Side-chain changes in a minibinder against a Knr4/Smi1-like protein

The target was a Knr4/Smi1-like domain-containing protein from Micrococcaceae.

Target sequence: MSDMFVEKFRGLVPLYLEEPWQEADGITWADLDSVFTELKVTVPLALREFLHALGNCEDLMEAYYYFWDPEELEIQDGYLLFLEDEDEAYTWGMLADQSDVPDPIVWRRNNATGEWINEEGTFSEFVFDMLDWVFNEELGDED

Starting binder sequence: PPPGSPPWEKSLKIIRHLMGVARRRIAKLEALGGNRTPEQERRLERSRARLANLEARYEAVLAQ

A model of the two together, with the target as the first chain:
Amino acid sequence: MSDMFVEKFRGLVPLYLEEPWQEADGITWADLDSVFTELKVTVPLALREFLHALGNCEDLMEAYYYFWDPEELEIQDGYLLFLEDEDEAYTWGMLADQSDVPDPIVWRRNNATGEWINEEGTFSEFVFDMLDWVFNEELGDED
Amino acid sequence: PPPGSPPWEKSLKIIRHLMGVARRRIAKLEALGGNRTPEQERRLERSRARLANLEARYEAVLAQ
């Protein structure tokens, strides 16, 4: 099994939450495969590994923006959607026709205008950068 | 928190932040009123349960 991202994602738990990663923080491959088969979606490797590592870790999945649960993943406008902000002003996605790319580029939709902007990072880079910002800028700021 | 802070200080700061996120999500979903979709109803129920869990964790840290 490729561990391109799993161990890096699991490492975010002790890094930011100061607790060891636990099996309960993740979703089993069997459960993920079952959900994605039922939804008839193909999910890129990096997002699959993210959900496997952290999909039940609410402290990280909802640290600032809201990562969608596996059963909430869907395709709109040719993008596989996976994340939203608290105001539902923005939604993030990856091009559905790039689902065979292990770690595709993330795009952000302005929900009011329908405009998509390239976030200029892959899924894994986006996750690491966003959580670093949350835990080192939002929490540490104004200490 | 600064390096060298007591462990419970950082834990309380993290939990307070997460409670804030959960409270804002609950407020946005409640503002939709009775016209929430079934998915939004599930998200609201889950967010309320999460906030209760976070509040319990916060109190547990304070009681140490």

All structures and outcomes described here were predicted by computer, and none was measured.

The first trial made Val21Leu in the starting binder, which served as the initial reference. Val21, on helix 1, lay against the target's Tyr66 and hydrogen-bonded to it through the backbone. The variant ranked far lower and could not be placed reliably on the target. Leucine is only one carbon larger, which suggested little spare room here.

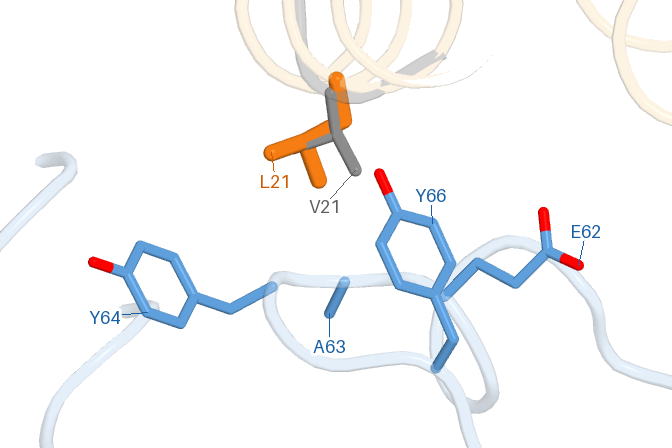
Val21Leu overlaid on the earlier pose near target Glu62, Ala63, Tyr64 and Tyr66, with the old side chain gray, the new one orange and target residues blue. Throughout, dashed lines are the polar contacts of just the one model drawn; the text follows the consensus of the predictions, so the two can differ.

Arg42Lys changed a helix 2 arginine that formed salt bridges with the target's Asp69 and Glu72. Predicted binding was essentially unchanged, and the reference stayed. The lysine found no lasting partner, and binder Arg25 lost its bridge to target Glu62, so these pairings appeared dispensable.

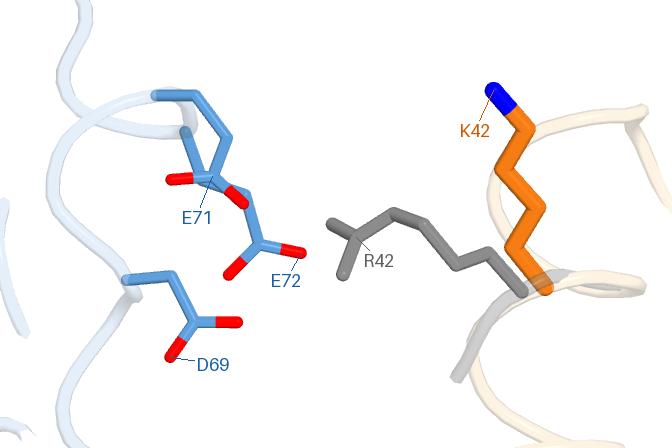
Arg42Lys beside target Asp69, Glu71 and Glu72.

Ile14Tyr + Arg50Leu altered both helices. Ile14 only grazed the target's Tyr16, Leu17, Phe135 and Leu139. Arg50, on helix 2, rested on target Glu58, hydrogen-bonded to its backbone, and formed salt bridges with Glu58, Asp59 and Glu62. The pair ranked far below the reference, and no dependable complex emerged. Removing a positive charge from that acidic cluster was a plausible cause, though the bulkier tyrosine could have contributed.

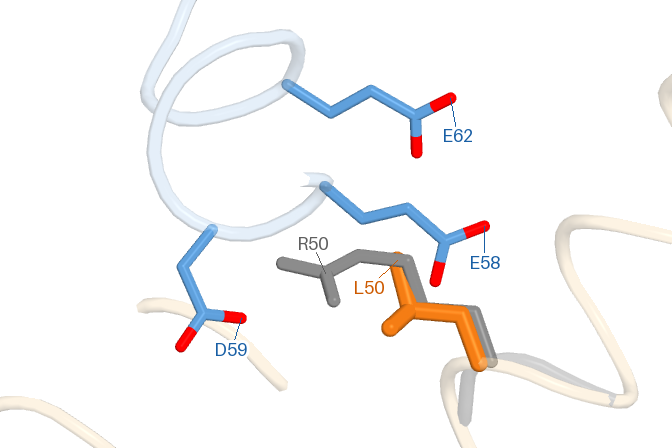
Arg50Leu overlaid on the earlier pose, with target Glu58, Asp59 and Glu62.

Arg24Lys + Arg50Thr replaced the same arginine along with Arg24, which leaned on the target's Glu86 and paired with its charge. Predicted binding was greatly reduced, and the binder's position became uncertain. Lysine kept the charge at position 24, making the short, neutral threonine the likelier culprit, although the trial did not separate them.

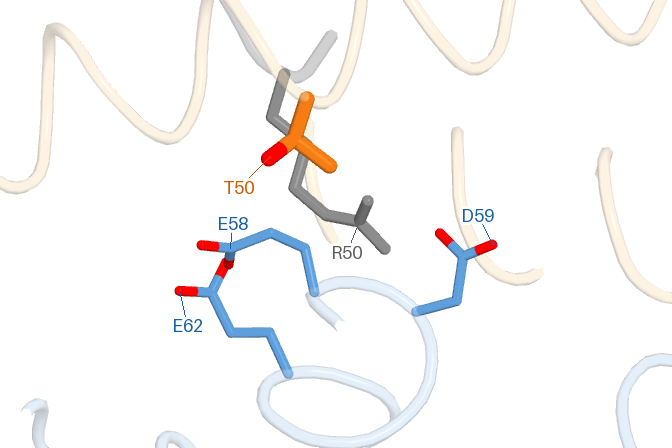
Arg50Thr among target Glu58, Asp59 and Glu62.

In Ser11Arg + Arg46Lys, the helix 1 serine had no regular contact with the target, while the helix 2 arginine bridged to its Asp69. This variant ranked higher and became the reference. Lys46 kept the bridge, Arg11 brushed target Leu17 and Glu18, and binder Lys28 settled against target Asp87. Extra positive charge near an acidic surface may have helped, but neither mutation could be credited alone.

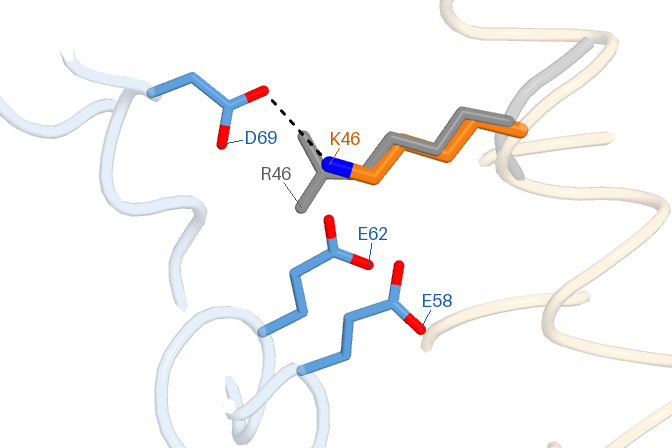
Arg46Lys with target Glu58, Glu62 and Asp69.

Arg50Asn, made alone, exchanged the arginine that engaged the target's Glu58, Asp59 and Glu62. It ranked far lower. Asparagine still lay against Glu58 but made neither the salt bridges nor the backbone hydrogen bond. Gains elsewhere, including a bridge from binder Arg57 to target Glu19, did not compensate. The cluster seemed to need a long, positive side chain.

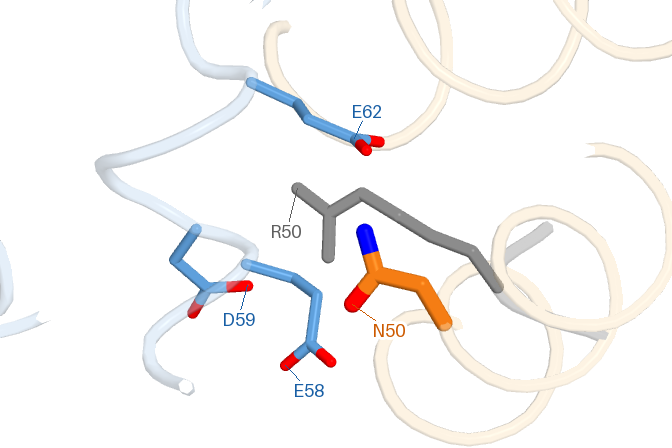
Arg50Asn facing target Glu58, Asp59 and Glu62.

Arg11Ile put a branched hydrophobic residue where arginine lightly touched the target's Leu17 and Glu18. The ranking hardly moved, and Arg11 was retained. Isoleucine made no persistent contact, and packing was lost between binder His17 and target Val134 and between binder Lys28 and target Asp87. Charge at position 11 therefore looked inessential, leaving the earlier gain without a clear explanation.

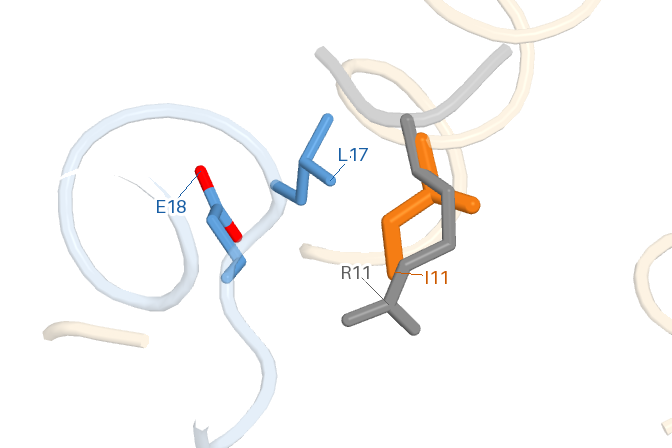
Arg11Ile near target Leu17 and Glu18.

Arg25Met changed a helix 1 residue that lay on the target's Tyr66 and formed a salt bridge with Glu62. Predicted binding fell sharply. Methionine packed against Tyr66 and Glu86 but could not pair with an acid, and binder Arg43 also lost its bridge to target Glu72. Packing alone apparently could not replace the charge.

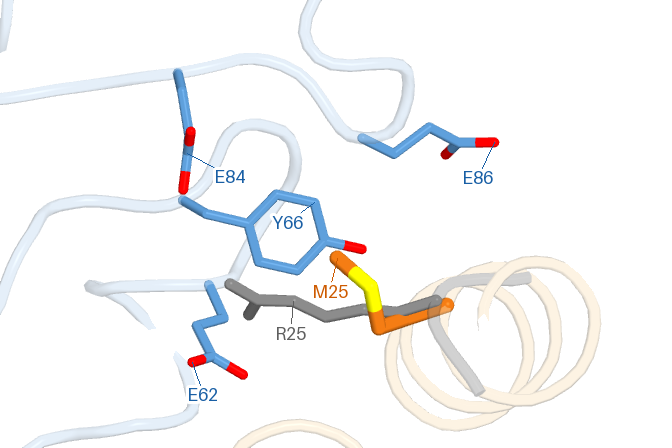
Arg25Met with target Glu62, Tyr66, Glu84 and Glu86.

Lys13Asn + Lys46Asn exchanged two lysines, the first resting on the target's Leu139 and the second paired with its Asp69. The result ranked far lower. Asn13 scarcely reached Leu139, and Asn46 had no stable partner. Both sites lost length and charge, and either could have accounted for the drop.

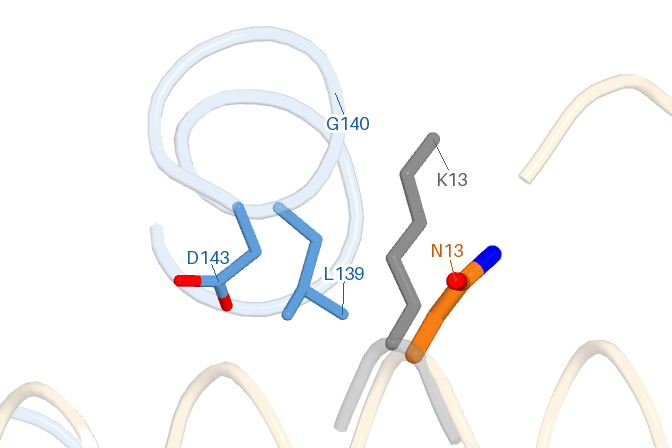
Lys13Asn beside target Leu139, Gly140 and Asp143.

Val21His returned to the valine, which in this reference made only glancing contact with the target's Glu62, Ala63 and Tyr64. Predicted binding was much reduced. Yet histidine packed against Tyr64 and hydrogen-bonded to its backbone and to Tyr66. Those added contacts did not explain the loss. As with leucine, a larger side chain may have fitted poorly where the helix ran close to the target.

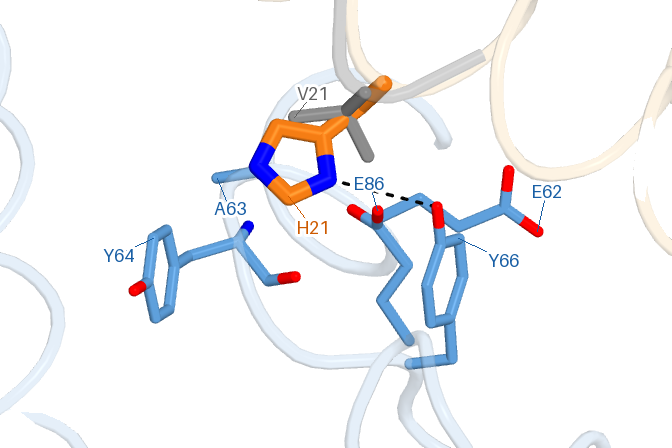
Val21His among target Glu62, Ala63, Tyr64, Tyr66 and Glu86.

Lys10His replaced a helix 1 lysine that by then only skimmed the target's Glu18. Predicted binding improved, and the mutation was carried forward. Histidine lightly touched Glu18 and Leu139, while binder His17 lost its packing against target Val134. Such small shifts offered no clear reason for the gain.

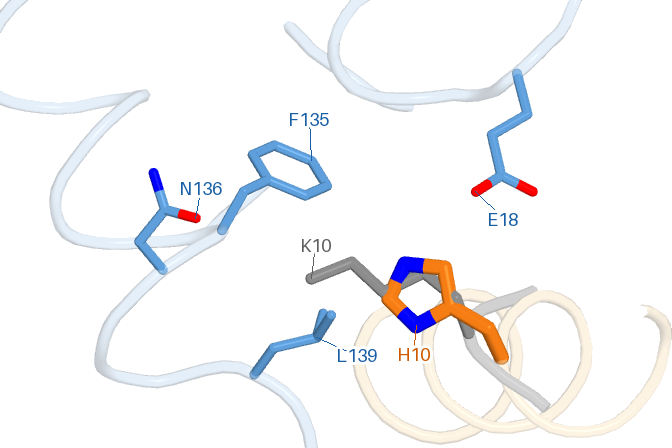
Lys10His with target Glu18, Phe135, Asn136 and Leu139.

His10Tyr then enlarged the ring that sat loosely by the target's Glu18 and Leu139. It ranked about level with the reference, so histidine stayed. Tyrosine packed against both residues and hydrogen-bonded to the backbone of target Tyr16, while binder Pro1 and Ile14 gained contact with target Glu18 and Phe135, respectively. A fuller interface in this region seemed to bring no net benefit.

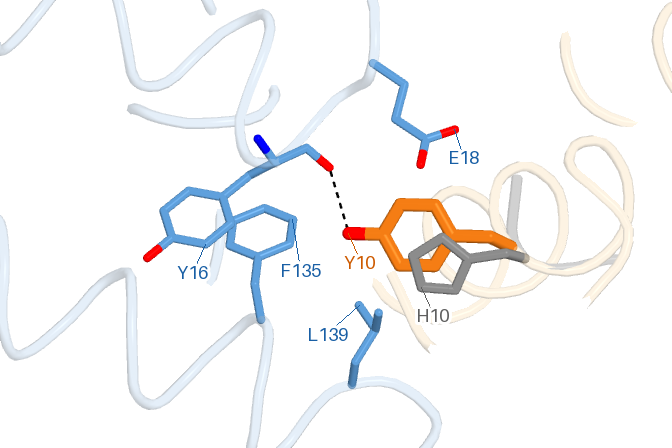
His10Tyr near target Tyr16, Glu18, Phe135 and Leu139.

Arg43Asn + Arg50Asn altered two helix 2 arginines. Arg43 bridged to the target's Glu72 and Glu84, and Arg50 held Glu58, Asp59 and Glu62. The variant ranked far lower, with no trustworthy placement on the target. Arg50Asn had already been very costly alone, so the share due to Arg43Asn remained unknown.

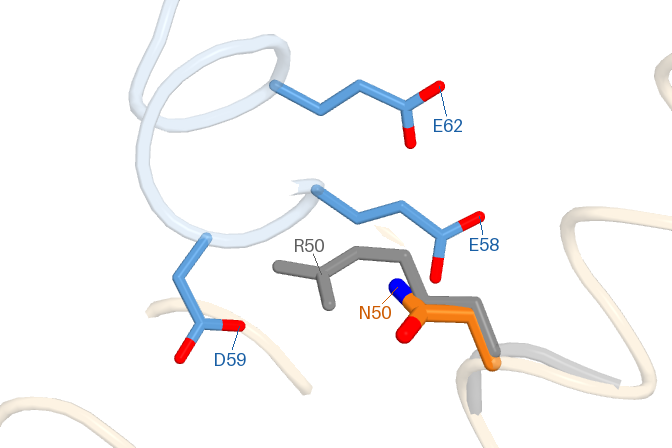
Arg50Asn overlaid on the earlier pose, with target Glu58, Asp59 and Glu62.

Arg11Trp substituted an arginine that, in the current reference, formed a salt bridge with the target's Glu19. Predicted binding was reduced. Tryptophan lay against Leu17 and Glu19 without the charge pairing. Since neutral isoleucine had been tolerated in the previous reference, the large ring was perhaps more of a problem than the missing charge.

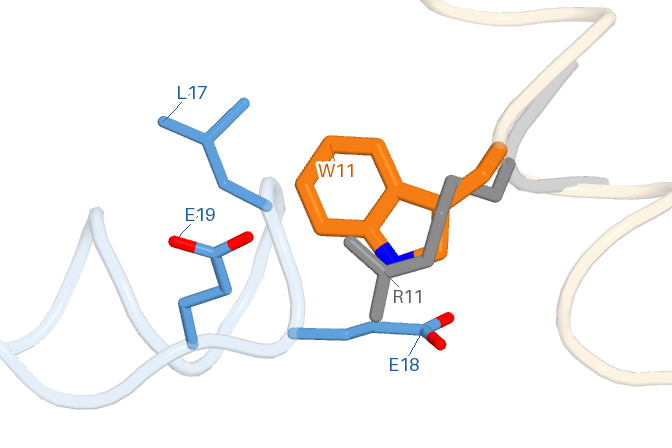
Arg11Trp beside target Leu17, Glu18 and Glu19.

Pro1Asp changed the tip of the binder's N-terminal loop, where proline just reached the target's Glu18. The ranking was much the same, and the mutation was not kept. Aspartate made no consistent contact, suggesting that this position contributed little.

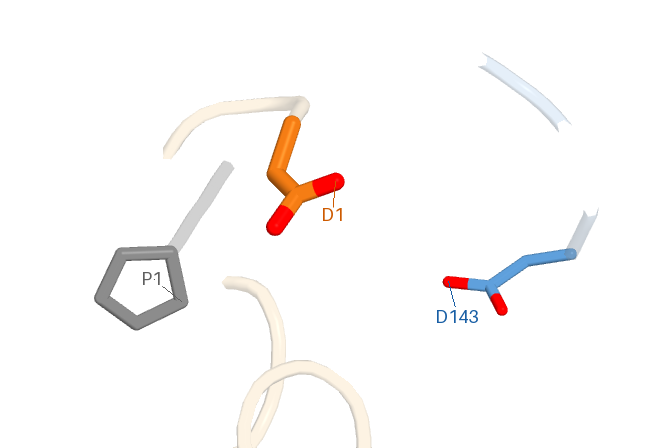
Pro1Asp with the old binder overlaid on the new pose and target Asp143 drawn.

Arg42Lys + Leu54Arg involved two helix 2 residues: Arg42 paired with the target's Glu72, and Leu54 sat at the fringe of its Asp59. Together the mutations ranked far lower. Lys42 again had no steady partner. Arg54 gained a bridge to Asp59, but binder Arg50 lost its own, along with its hydrogen bond to the backbone of target Glu58. Binder Val21 also lost its backbone hydrogen bond to target Tyr66. Because Arg42Lys alone had been neutral in the starting binder, Arg54 was the likelier cause, possibly by competing with Arg50.

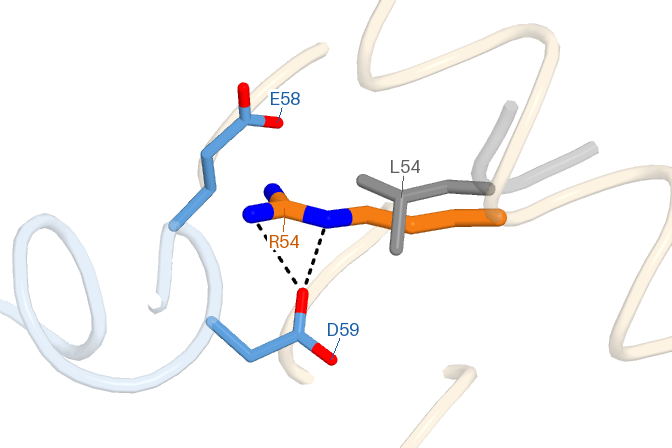
Leu54Arg near target Glu58 and Asp59.

Lys28Phe placed an aromatic ring on helix 1 where lysine lay along the target's Glu86 and Asp87 and formed a salt bridge with the latter. The variant ranked higher and took over as the reference. Phenylalanine spread across Glu86, Asp87 and Glu88. Binder Gln40 gained a hydrogen bond to target Glu88, and binder His17 and Glu39 gained packing against target Val134 and Glu72, respectively. Although this target loop was acidic, covering it with a flat ring appeared to be worth more than the salt bridge.

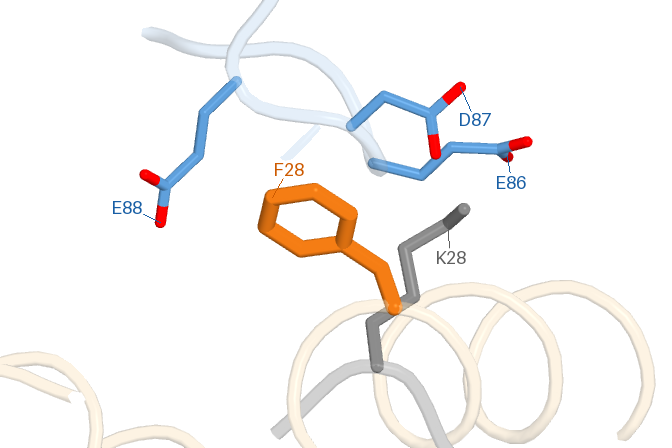
Lys28Phe against target Glu86, Asp87 and Glu88.

Phe28His + Arg at position 46, written in full as Phe28His + Lys46Arg, changed the ring on that loop and the lysine paired with the target's Asp69. Predicted binding was about unchanged, and neither mutation was adopted. His28 covered the same residues and hydrogen-bonded to Glu88 and the Asp87 backbone. Arg46 kept the bridge to Asp69, while binder Arg42 lost its own. Either ring, and either positive residue, seemed acceptable, although opposing effects could have cancelled.

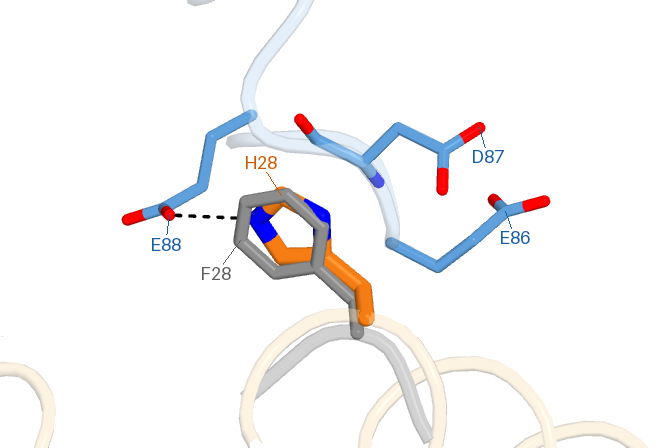
Phe28His against target Glu86, Asp87 and Glu88.

Arg50Asp reversed the charge of the residue bridging to the target's Glu58, Asp59 and Glu62. It ranked far below the reference and yielded no reliable binding arrangement. A short acid would be expected to lose those bridges and repel the cluster as well.

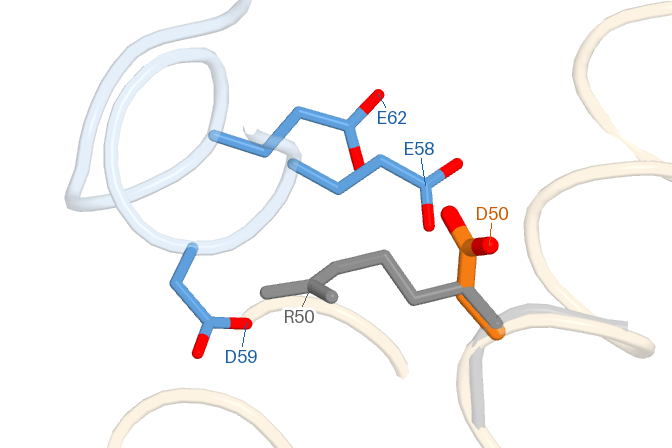
Arg50Asp overlaid on the earlier pose, with target Glu58, Asp59 and Glu62.

The best design overall carried Lys10His + Ser11Arg + Lys28Phe + Arg46Lys. It ranked far higher than the starting binder, and its interface was predicted with confidence.

Final binder sequence: PPPGSPPWEHRLKIIRHLMGVARRRIAFLEALGGNRTPEQERRLEKSRARLANLEARYEAVLAQ

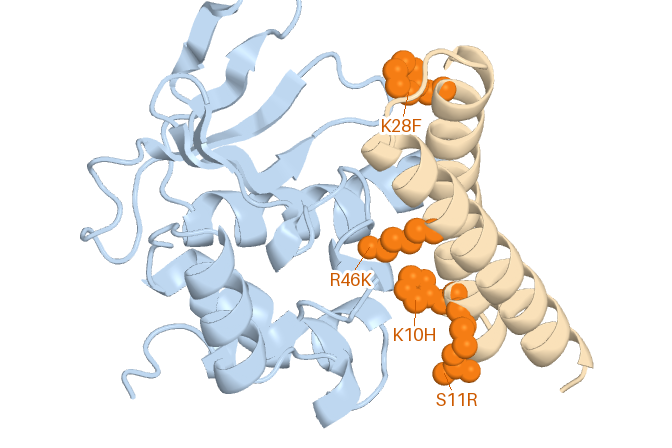
The whole final complex, with the target pale blue, the binder pale orange and the side chains that differ from the start as orange spheres.

Against this acidic target, the predictions favored long, positive side chains at particular sites. The clearest was binder Arg50, set among target Glu58, Asp59 and Glu62: every variant without it ranked far lower. Binder position 25 also favored arginine, which combined packing on target Tyr66 with a salt bridge, to Glu84 in the final model. Lysine or arginine suited position 46 opposite target Asp69, and shortening it together with Lys13, which lay on target Leu139, was costly. Binder Arg24, Arg43 and Arg57 supplied further salt bridges whose individual worth was not tested, whereas those of Arg42 seemed optional.

Elsewhere, the predictions favored the right shape: a small valine at binder position 21, against target Tyr64 and Tyr66, and a ring at position 28, over the target loop from Glu86 to Glu88. Histidine or tyrosine served at position 10. Binder His17 and Leu18 packed against the target but were never varied. The changes to avoid were neutral or acidic residues at position 50, loss of the charge at 25, larger residues at 21, tryptophan at 11, and probably an arginine at 54 competing for a partner of Arg50. Added contacts alone were no assurance of better predicted binding.